The surface that this antibody Fv covered on its target, a SnoaL-like domain-containing protein from Acinetobacter gerneri, centred on the exposed face of a helix and the loop that follows it. It mixed hydrophobic side chains with polar amides and was bordered by loops bearing aromatic and acidic residues. The structures described here were computed, and every effect on binding is likewise a prediction rather than a measurement.

Target sequence: MKQFDLKQRAIEFLGLITQGEIQQAYADYAAENMIHHNAYFKGDRESLKNGMLANDQLFPHKIYDVKHVYQDQETVIVHAHLRFEIDDIGMNVIHICRFEQAKIVELWDIGQTIPTEKLNENGVF

Starting design: VH: EVQLQQSGTVLARPGASVKMSCEASGYDFDFLAIHWVKQRPGQGLEWIGAIHAPIGLTSYIQKFKGKAKLTAVTSTTSVYMELSSLTNEDSAVYYCTLWDGSSNNDYWGQGTLVTVSA VL: EIVLTQSPVTLSVTPGDSVSLSCRASRDVRNYLHWFQQTSHESPRLLIKYASESLSGIPSRFSGSGSGTDFTLSINSVETEDFGMYFCQQRFYSEKTFGGGTKLEIK

Computed backbone of the complex, before any changes:
């Protein structure tokens, strides 16, 4: 049975998405039956893909700066700084990818807007 | 058949506000993103901004920040643009347009004429 | 700050002539350059996507070329329904800038 580098696959998927290669990202990394938990879209694969395509129209050159990657069994957690544009303060985001073999079958995304004045002396990353 | 139906002609006075609508019909899912374009009589096209309707995320060109406000109602296929503090420079036709990447088609509304006069 | 400059501003031709319209971007837009036609007082119509991609329902006499900052729309053997305005638009940056347009008119 092949063992896949799931951390790397999660990073590659999210990198393609933020670089605007959404069709390729889904073709290569998303299972046909993938479900997701973004509260703004219907829970099927195609609805999230279409949402990502629409977001790319507004912000075609996002910056996804990976801070930490964790793995528990077939589940990978990616902690990143997402900016919609180069001058954007951005968001603190978590993507959780559950794999079966080499394909993502379940996806969560969670985000926190980064305030301009931060009370927390430790920062947000 | 995807169609974008826009609200009717507006006559307004300087200093007022106007809110116009764009209703999408004839496709299987919610909006991808709706863009708004201004065209003054005899002039070129000017991109105003866009809204990603399901999440309400917006982007505007700097000139229209504070002038235009885009909103959407998630339970319908309608988006809205409000123009505030109207001047004669706001007299134009305003188009909404949908750029569907999955079908490689653009869809355009018929335009809303706004006339600002004293 | 991205500007698209179209030239010529006006192009007067006889039906049957072949023409080229220019669009120059002030910054690199890769191939994210699209061409529109607007005839009469109707909504713009997309002619060419991504600098050179053909579209269903658009006559084959329309073609596009270029990348980066220099783009061309070619009309091979202009027909009477082709007279009107032509705009380029970039979709590479967040602001989706249009060019100023080229008017194609009968000589």

Numbering is sequential along each chain and follows no antibody scheme. Binder residues are marked VH or VL, and unmarked residues belong to the target. At the start, the VH loops lay over the helix around A54, Q57 and L58, while the third VL loop reached Q57, H61 and E85. Each round mutated the parent, meaning the best design up to that point.

In round 1, VH G101→V + VL F92→G raised predicted affinity. The glycine in CDR-H3 had only grazed Q57, whereas valine rested against N50, L53 and A54, plausibly covering a hydrophobic part of the helix that had been left open. In CDR-L3, removing the phenylalanine ring gave up packing against H61 but kept the backbone hydrogen bond, and VL Y93 came into contact with that histidine. Valine looked the likelier source of the gain, although this round did not separate the mutations. Both were carried forward.

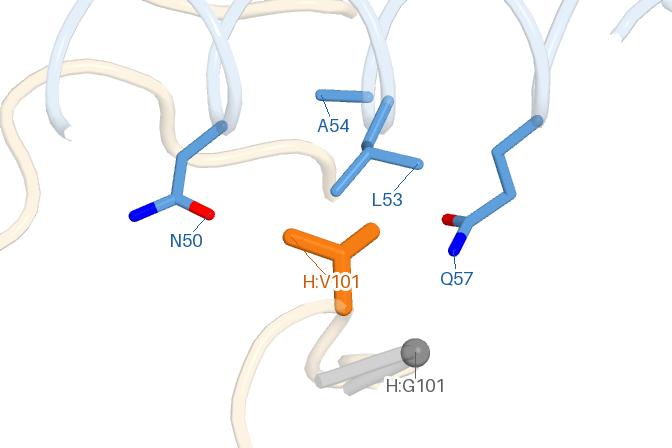
VH G101→V beside target N50, L53, A54 and Q57, with the old side chain in gray, the new one in orange and target residues in blue. In every panel, a dashed line is a polar contact in that particular model; the discussion ignores those that don't recur across predictions.

Round 2, VH H52→E + VH I55→L, ranked lower and was discarded. The CDR-H2 histidine had touched F41, G51 and A54, but glutamate reached only L58. Leucine met Y40 where isoleucine had met F41, and the hydrogen bond from VH H35 to Q57 disappeared. A carboxylate may have been a poor substitute for a ring on this largely nonpolar patch.

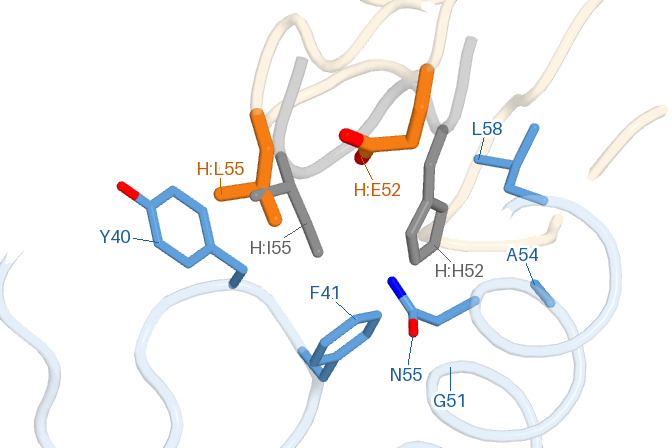
VH H52→E + VH I55→L with target Y40, F41, G51, A54, N55 and L58.

VH F31→W + VL G92→S, in round 3, left predicted affinity about the same. Tryptophan in CDR-H1 kept the phenylalanine's contact with N50 and extended to S47. Serine made the same backbone hydrogen bond to H61 as glycine, as one would expect of a bond that needs no side chain. The added reach brought no evident benefit, and the parent stood.

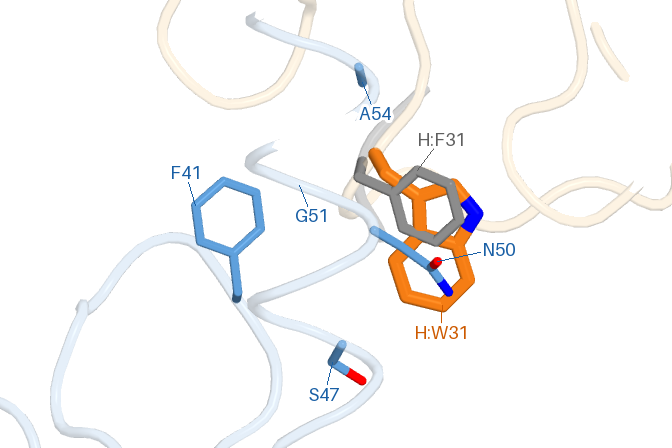
VH F31→W with target F41, S47, N50, G51 and A54.

Round 4 tried VH A50→L + VL S94→I and produced a large predicted loss. Leucine in CDR-H2 lay against L58, as alanine already had, while isoleucine in CDR-L3 added F59 to the serine's contact with E85. Meanwhile VH H35 lost its hydrogen bond to Q57, VH D28 its salt bridge with K42, and VH F31 its contact with N50. The extra bulk may have shifted the Fv enough to break these interactions. Neither mutation was kept.

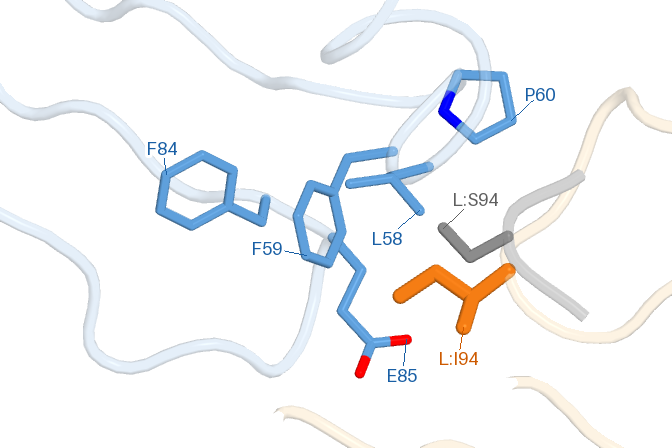
VL S94→I with target L58, F59, P60, F84 and E85.

With VH W99→F + VH V101→G in round 5, predicted affinity fell sharply. The return to glycine removed the valine's packing against N50, L53 and A54. Phenylalanine, also in CDR-H3, preserved the backbone hydrogen bond to Q57 but lacked the tryptophan's packing there, and the VH H35 bond to Q57 was lost too. The result fitted the idea that this loop needed to cover the helix, though either mutation could have contributed. The parent was retained.

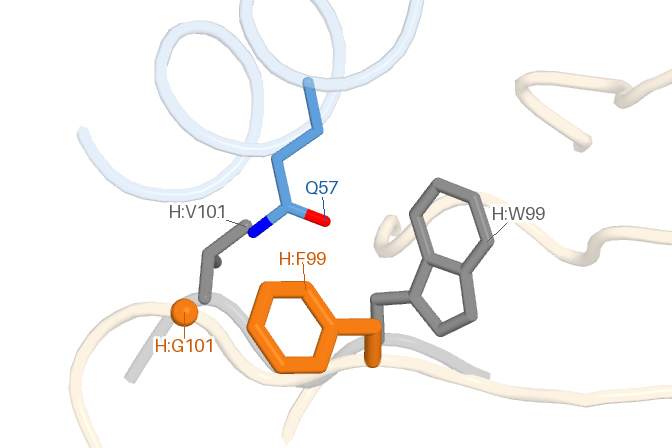
VH W99→F + VH V101→G near target Q57, with the old binder laid onto the new pose.

Round 6, VH A33→V + VH I55→K, gave a better predicted binder. Alanine in CDR-H1 had scarcely reached A54, Q57 and L58, and valine settled against all three, suggesting that two more methyl groups filled a gap over the helix. Lysine in CDR-H2 exchanged the isoleucine's contact with F41 for one with Y40. Across the interface, VL R30 gained a salt bridge with E21 and a hydrogen bond to H61, while the bridge between VH D28 and K42 was lost. The credit could not be divided between the mutations, and together they formed the new parent.

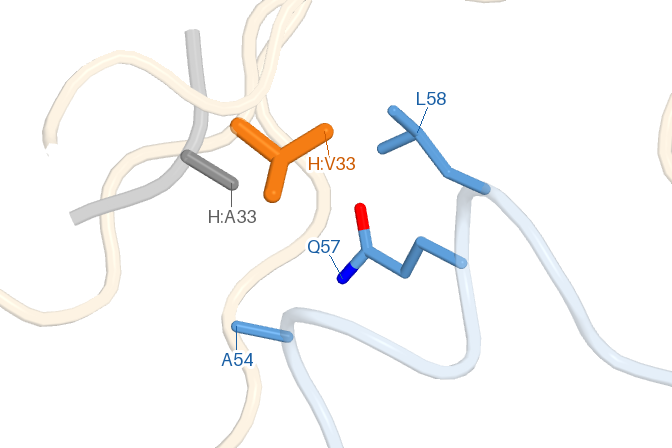
VH A33→V with target A54, Q57 and L58.

In round 7, VH K55→Y + VL S94→D was predicted to be strongly damaging. Tyrosine touched F41 as well as Y40, so it was not short of contacts. The serine, however, had hydrogen-bonded to the backbone of L58, and aspartate gave up that bond to sit against F59, close to the negatively charged E85. Repulsion between the carboxylates was a likely cause, and VL R30 also lost its links to E21 and H61. The pair was dropped.

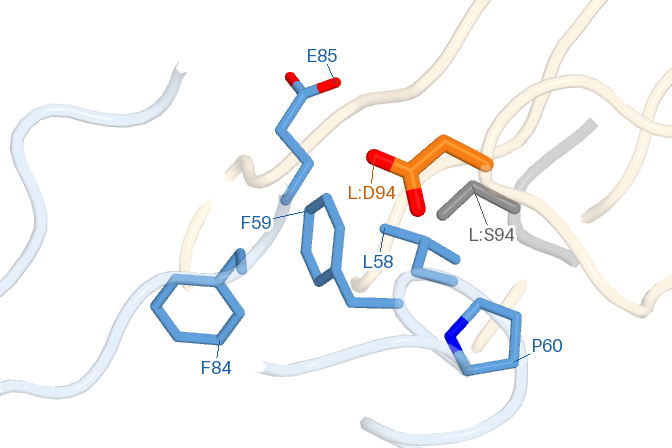
VL S94→D with target L58, F59, P60, F84 and E85.

VH W99→Q + VL G92→T ranked about level with the parent in round 8. Like tryptophan, glutamine both lay against Q57 and made the backbone hydrogen bond to it, which suggested that an aromatic ring was not essential there. Threonine kept the backbone bond to H61. Hydrogen bonds from VL R30 to H61 and from VL S94 to L58 vanished without apparent net cost. The parent stayed in place.

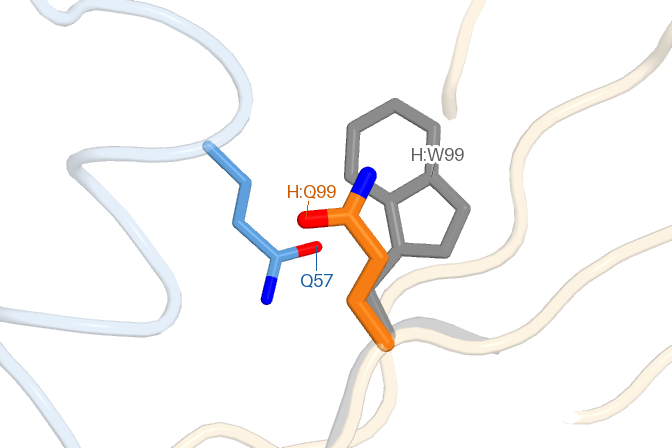
VH W99→Q beside target Q57.

Round 9 introduced VH D30→S + VH V101→I, and predicted affinity fell. Aspartate and serine in CDR-H1 each merely brushed F41. Isoleucine held N50 and L53 but, despite being larger than valine, no longer met A54, and VH H52 lost A54 as well. One extra carbon may have been enough to disturb the fit over the helix, although an effect of the removed charge could not be excluded. Both mutations were set aside.

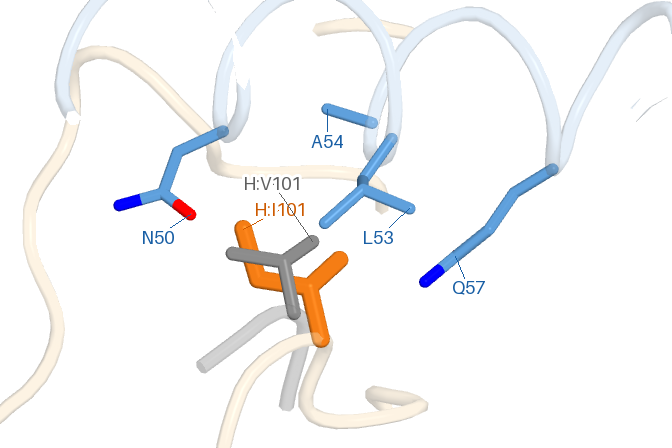
VH V101→I with target N50, L53, A54 and Q57.

Round 10, VH A50→H + VL R91→S, ranked far lower and was also discarded. Histidine touched L58 just as alanine had, and serine in CDR-L3, like arginine, made only glancing contact with P60. The losses lay elsewhere: VH H52 came off A54, VH L57 came off F59, and VH W99 stopped packing against Q57. New contacts from VL R30 and VL Y32 did not compensate. As in round 4, a bulky residue at VH 50 may have wedged the surfaces apart.

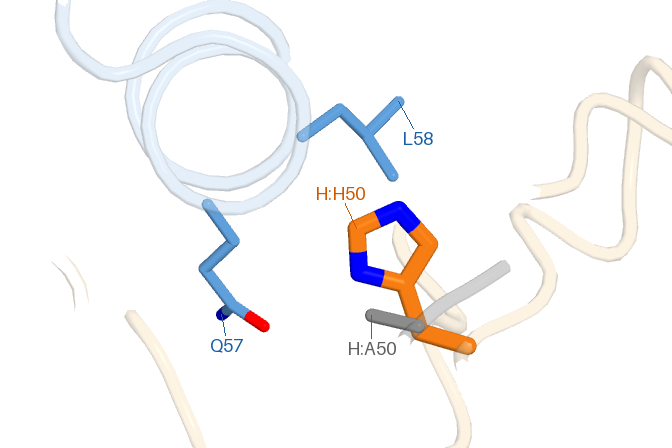
VH A50→H with target Q57 and L58.

In round 11, VH L57→R + VH V101→Y made a much poorer predicted binder. The CDR-H2 leucine had rested on F59, whereas arginine only skimmed L58. Tyrosine reached L53 and Q57 but gave up the valine's contacts with N50 and A54, and VH A50 and VH H52 lost L58 and A54 respectively. Both mutations replaced a well-seated aliphatic side chain with a larger, more polar one, so either could have done the harm. The parent was unchanged.

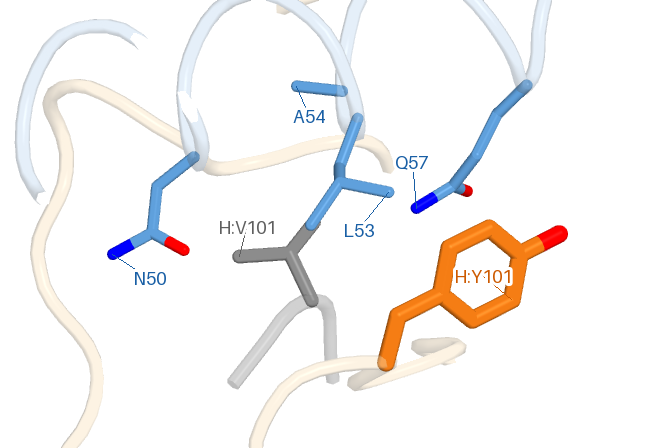
VH V101→Y with target N50, L53, A54 and Q57.

VH A50→V + VL G92→I brought a predicted loss in round 12 and was not adopted. The direct contacts did not explain it, since valine still met L58 and isoleucine still bonded to H61 through its backbone. Further away, VH K55 left Y40, and the hydrogen bonds from VL R30 to H61 and from VL Y32 to G20 broke. Crowding at VH 50 would be consistent with rounds 4 and 10.

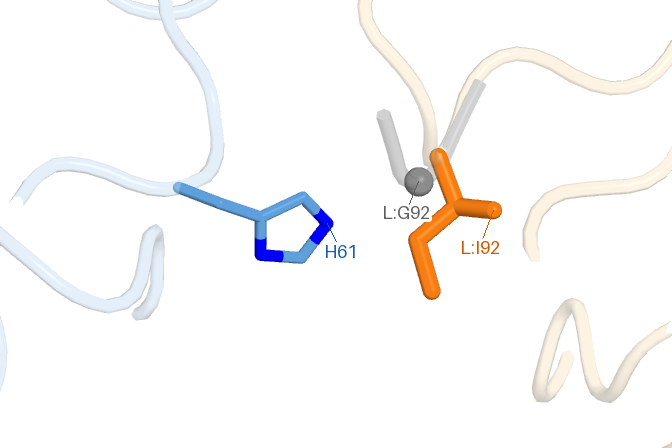
VL G92→I beside target H61.

Round 13, VL R30→S + VL S54→L, was predicted to be tolerated, with essentially no change in rank. The CDR-L1 arginine had formed a salt bridge with E21 and hydrogen bonds to H61 and the backbone of Q19, and serine kept none of them. Neither residue at VL 54, in CDR-L2, engaged the target consistently. Polar bonds at an interface's edge compete with water, which may explain why these seemed dispensable. The parent was kept.

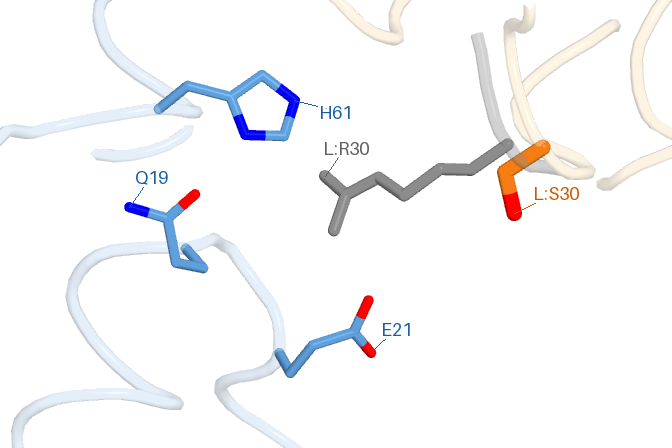
VL R30→S with target Q19, E21 and H61.

In round 14, VH V101→P + VL Y32→L lowered predicted affinity. Proline retained only L53 among the valine's partners, and its ring may also have constrained the loop. Leucine in CDR-L1 could not reproduce the tyrosine's hydrogen bonds to E21 and the backbone of G20, and it found no lasting contact of its own. With both helix packing and polar contacts reduced, the cause remained ambiguous. Neither mutation went forward.

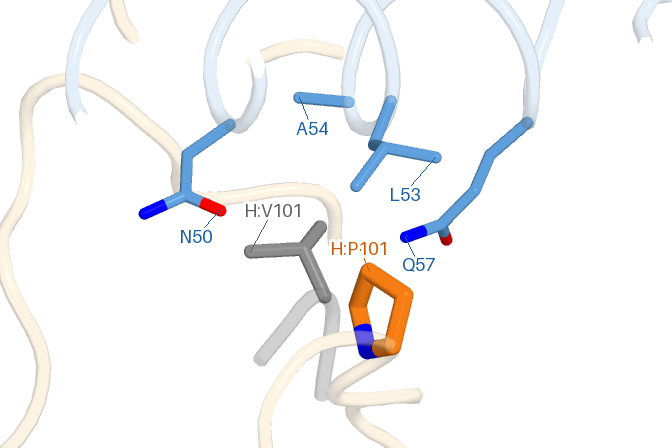
VH V101→P with target N50, L53, A54 and Q57.

Round 15 combined VL Y32→K + VL G92→M for a predicted gain. Lysine kept the hydrogen bond to the backbone of G20 and replaced the tyrosine's hydrogen bond to E21 with a salt bridge. Methionine preserved the backbone bond to H61 and added packing against that residue. Charge complementarity, a flexible side chain fitting around the histidine, or both may have outweighed the lost contacts of VH K55 with Y40 and VL R30 with H61. Both mutations were kept.

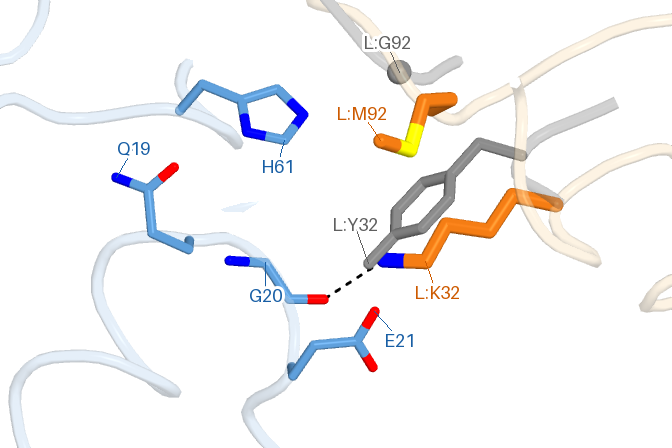
VL Y32→K + VL G92→M with target Q19, G20, E21 and H61.

The round 15 design was the best overall. It ranked far higher than the start, and its interface was predicted with confidence. Its net mutations were VH A33→V + VH I55→K + VH G101→V + VL Y32→K + VL F92→M.

Final design: VH: EVQLQQSGTVLARPGASVKMSCEASGYDFDFLVIHWVKQRPGQGLEWIGAIHAPKGLTSYIQKFKGKAKLTAVTSTTSVYMELSSLTNEDSAVYYCTLWDVSSNNDYWGQGTLVTVSA VL: EIVLTQSPVTLSVTPGDSVSLSCRASRDVRNKLHWFQQTSHESPRLLIKYASESLSGIPSRFSGSGSGTDFTLSINSVETEDFGMYFCQQRMYSEKTFGGGTKLEIK

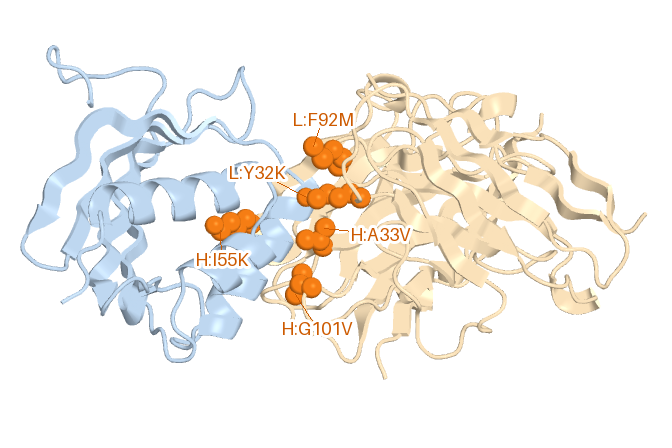
The whole final complex, with the target in pale blue, the binder in pale orange and side chains that differ from the start as orange spheres.

Because mutations came in pairs, the preference at any one position remained an inference. The predictions chiefly favored compact hydrophobic side chains over the target helix: valine at VH 101 against N50, L53 and A54, valine at VH 33 against A54, Q57 and L58, and alanine at VH 50 against L58. Q57 appeared to be the polar anchor, hydrogen-bonded by VH H35, VL K96 and the backbone of VH 99, where tryptophan or glutamine also supplied packing. VH H52 on A54 and VH L57 on F59 completed this core, and every round that lost the former contact or the VH H35 bond ranked lower.

Around the core, the predictions favored lysine at VL 32 facing G20 and E21, together with methionine at VL 92 against H61, and a small, neutral serine at VL 94. The backbone bond from VL 92 survived every side chain tried, while VL R30 appeared replaceable. The predictions argued against enlarging VH 50, replacing valine at VH 101 with glycine, isoleucine, tyrosine or proline, putting glutamate at VH 52 or arginine at VH 57, and placing an acidic side chain next to target E85.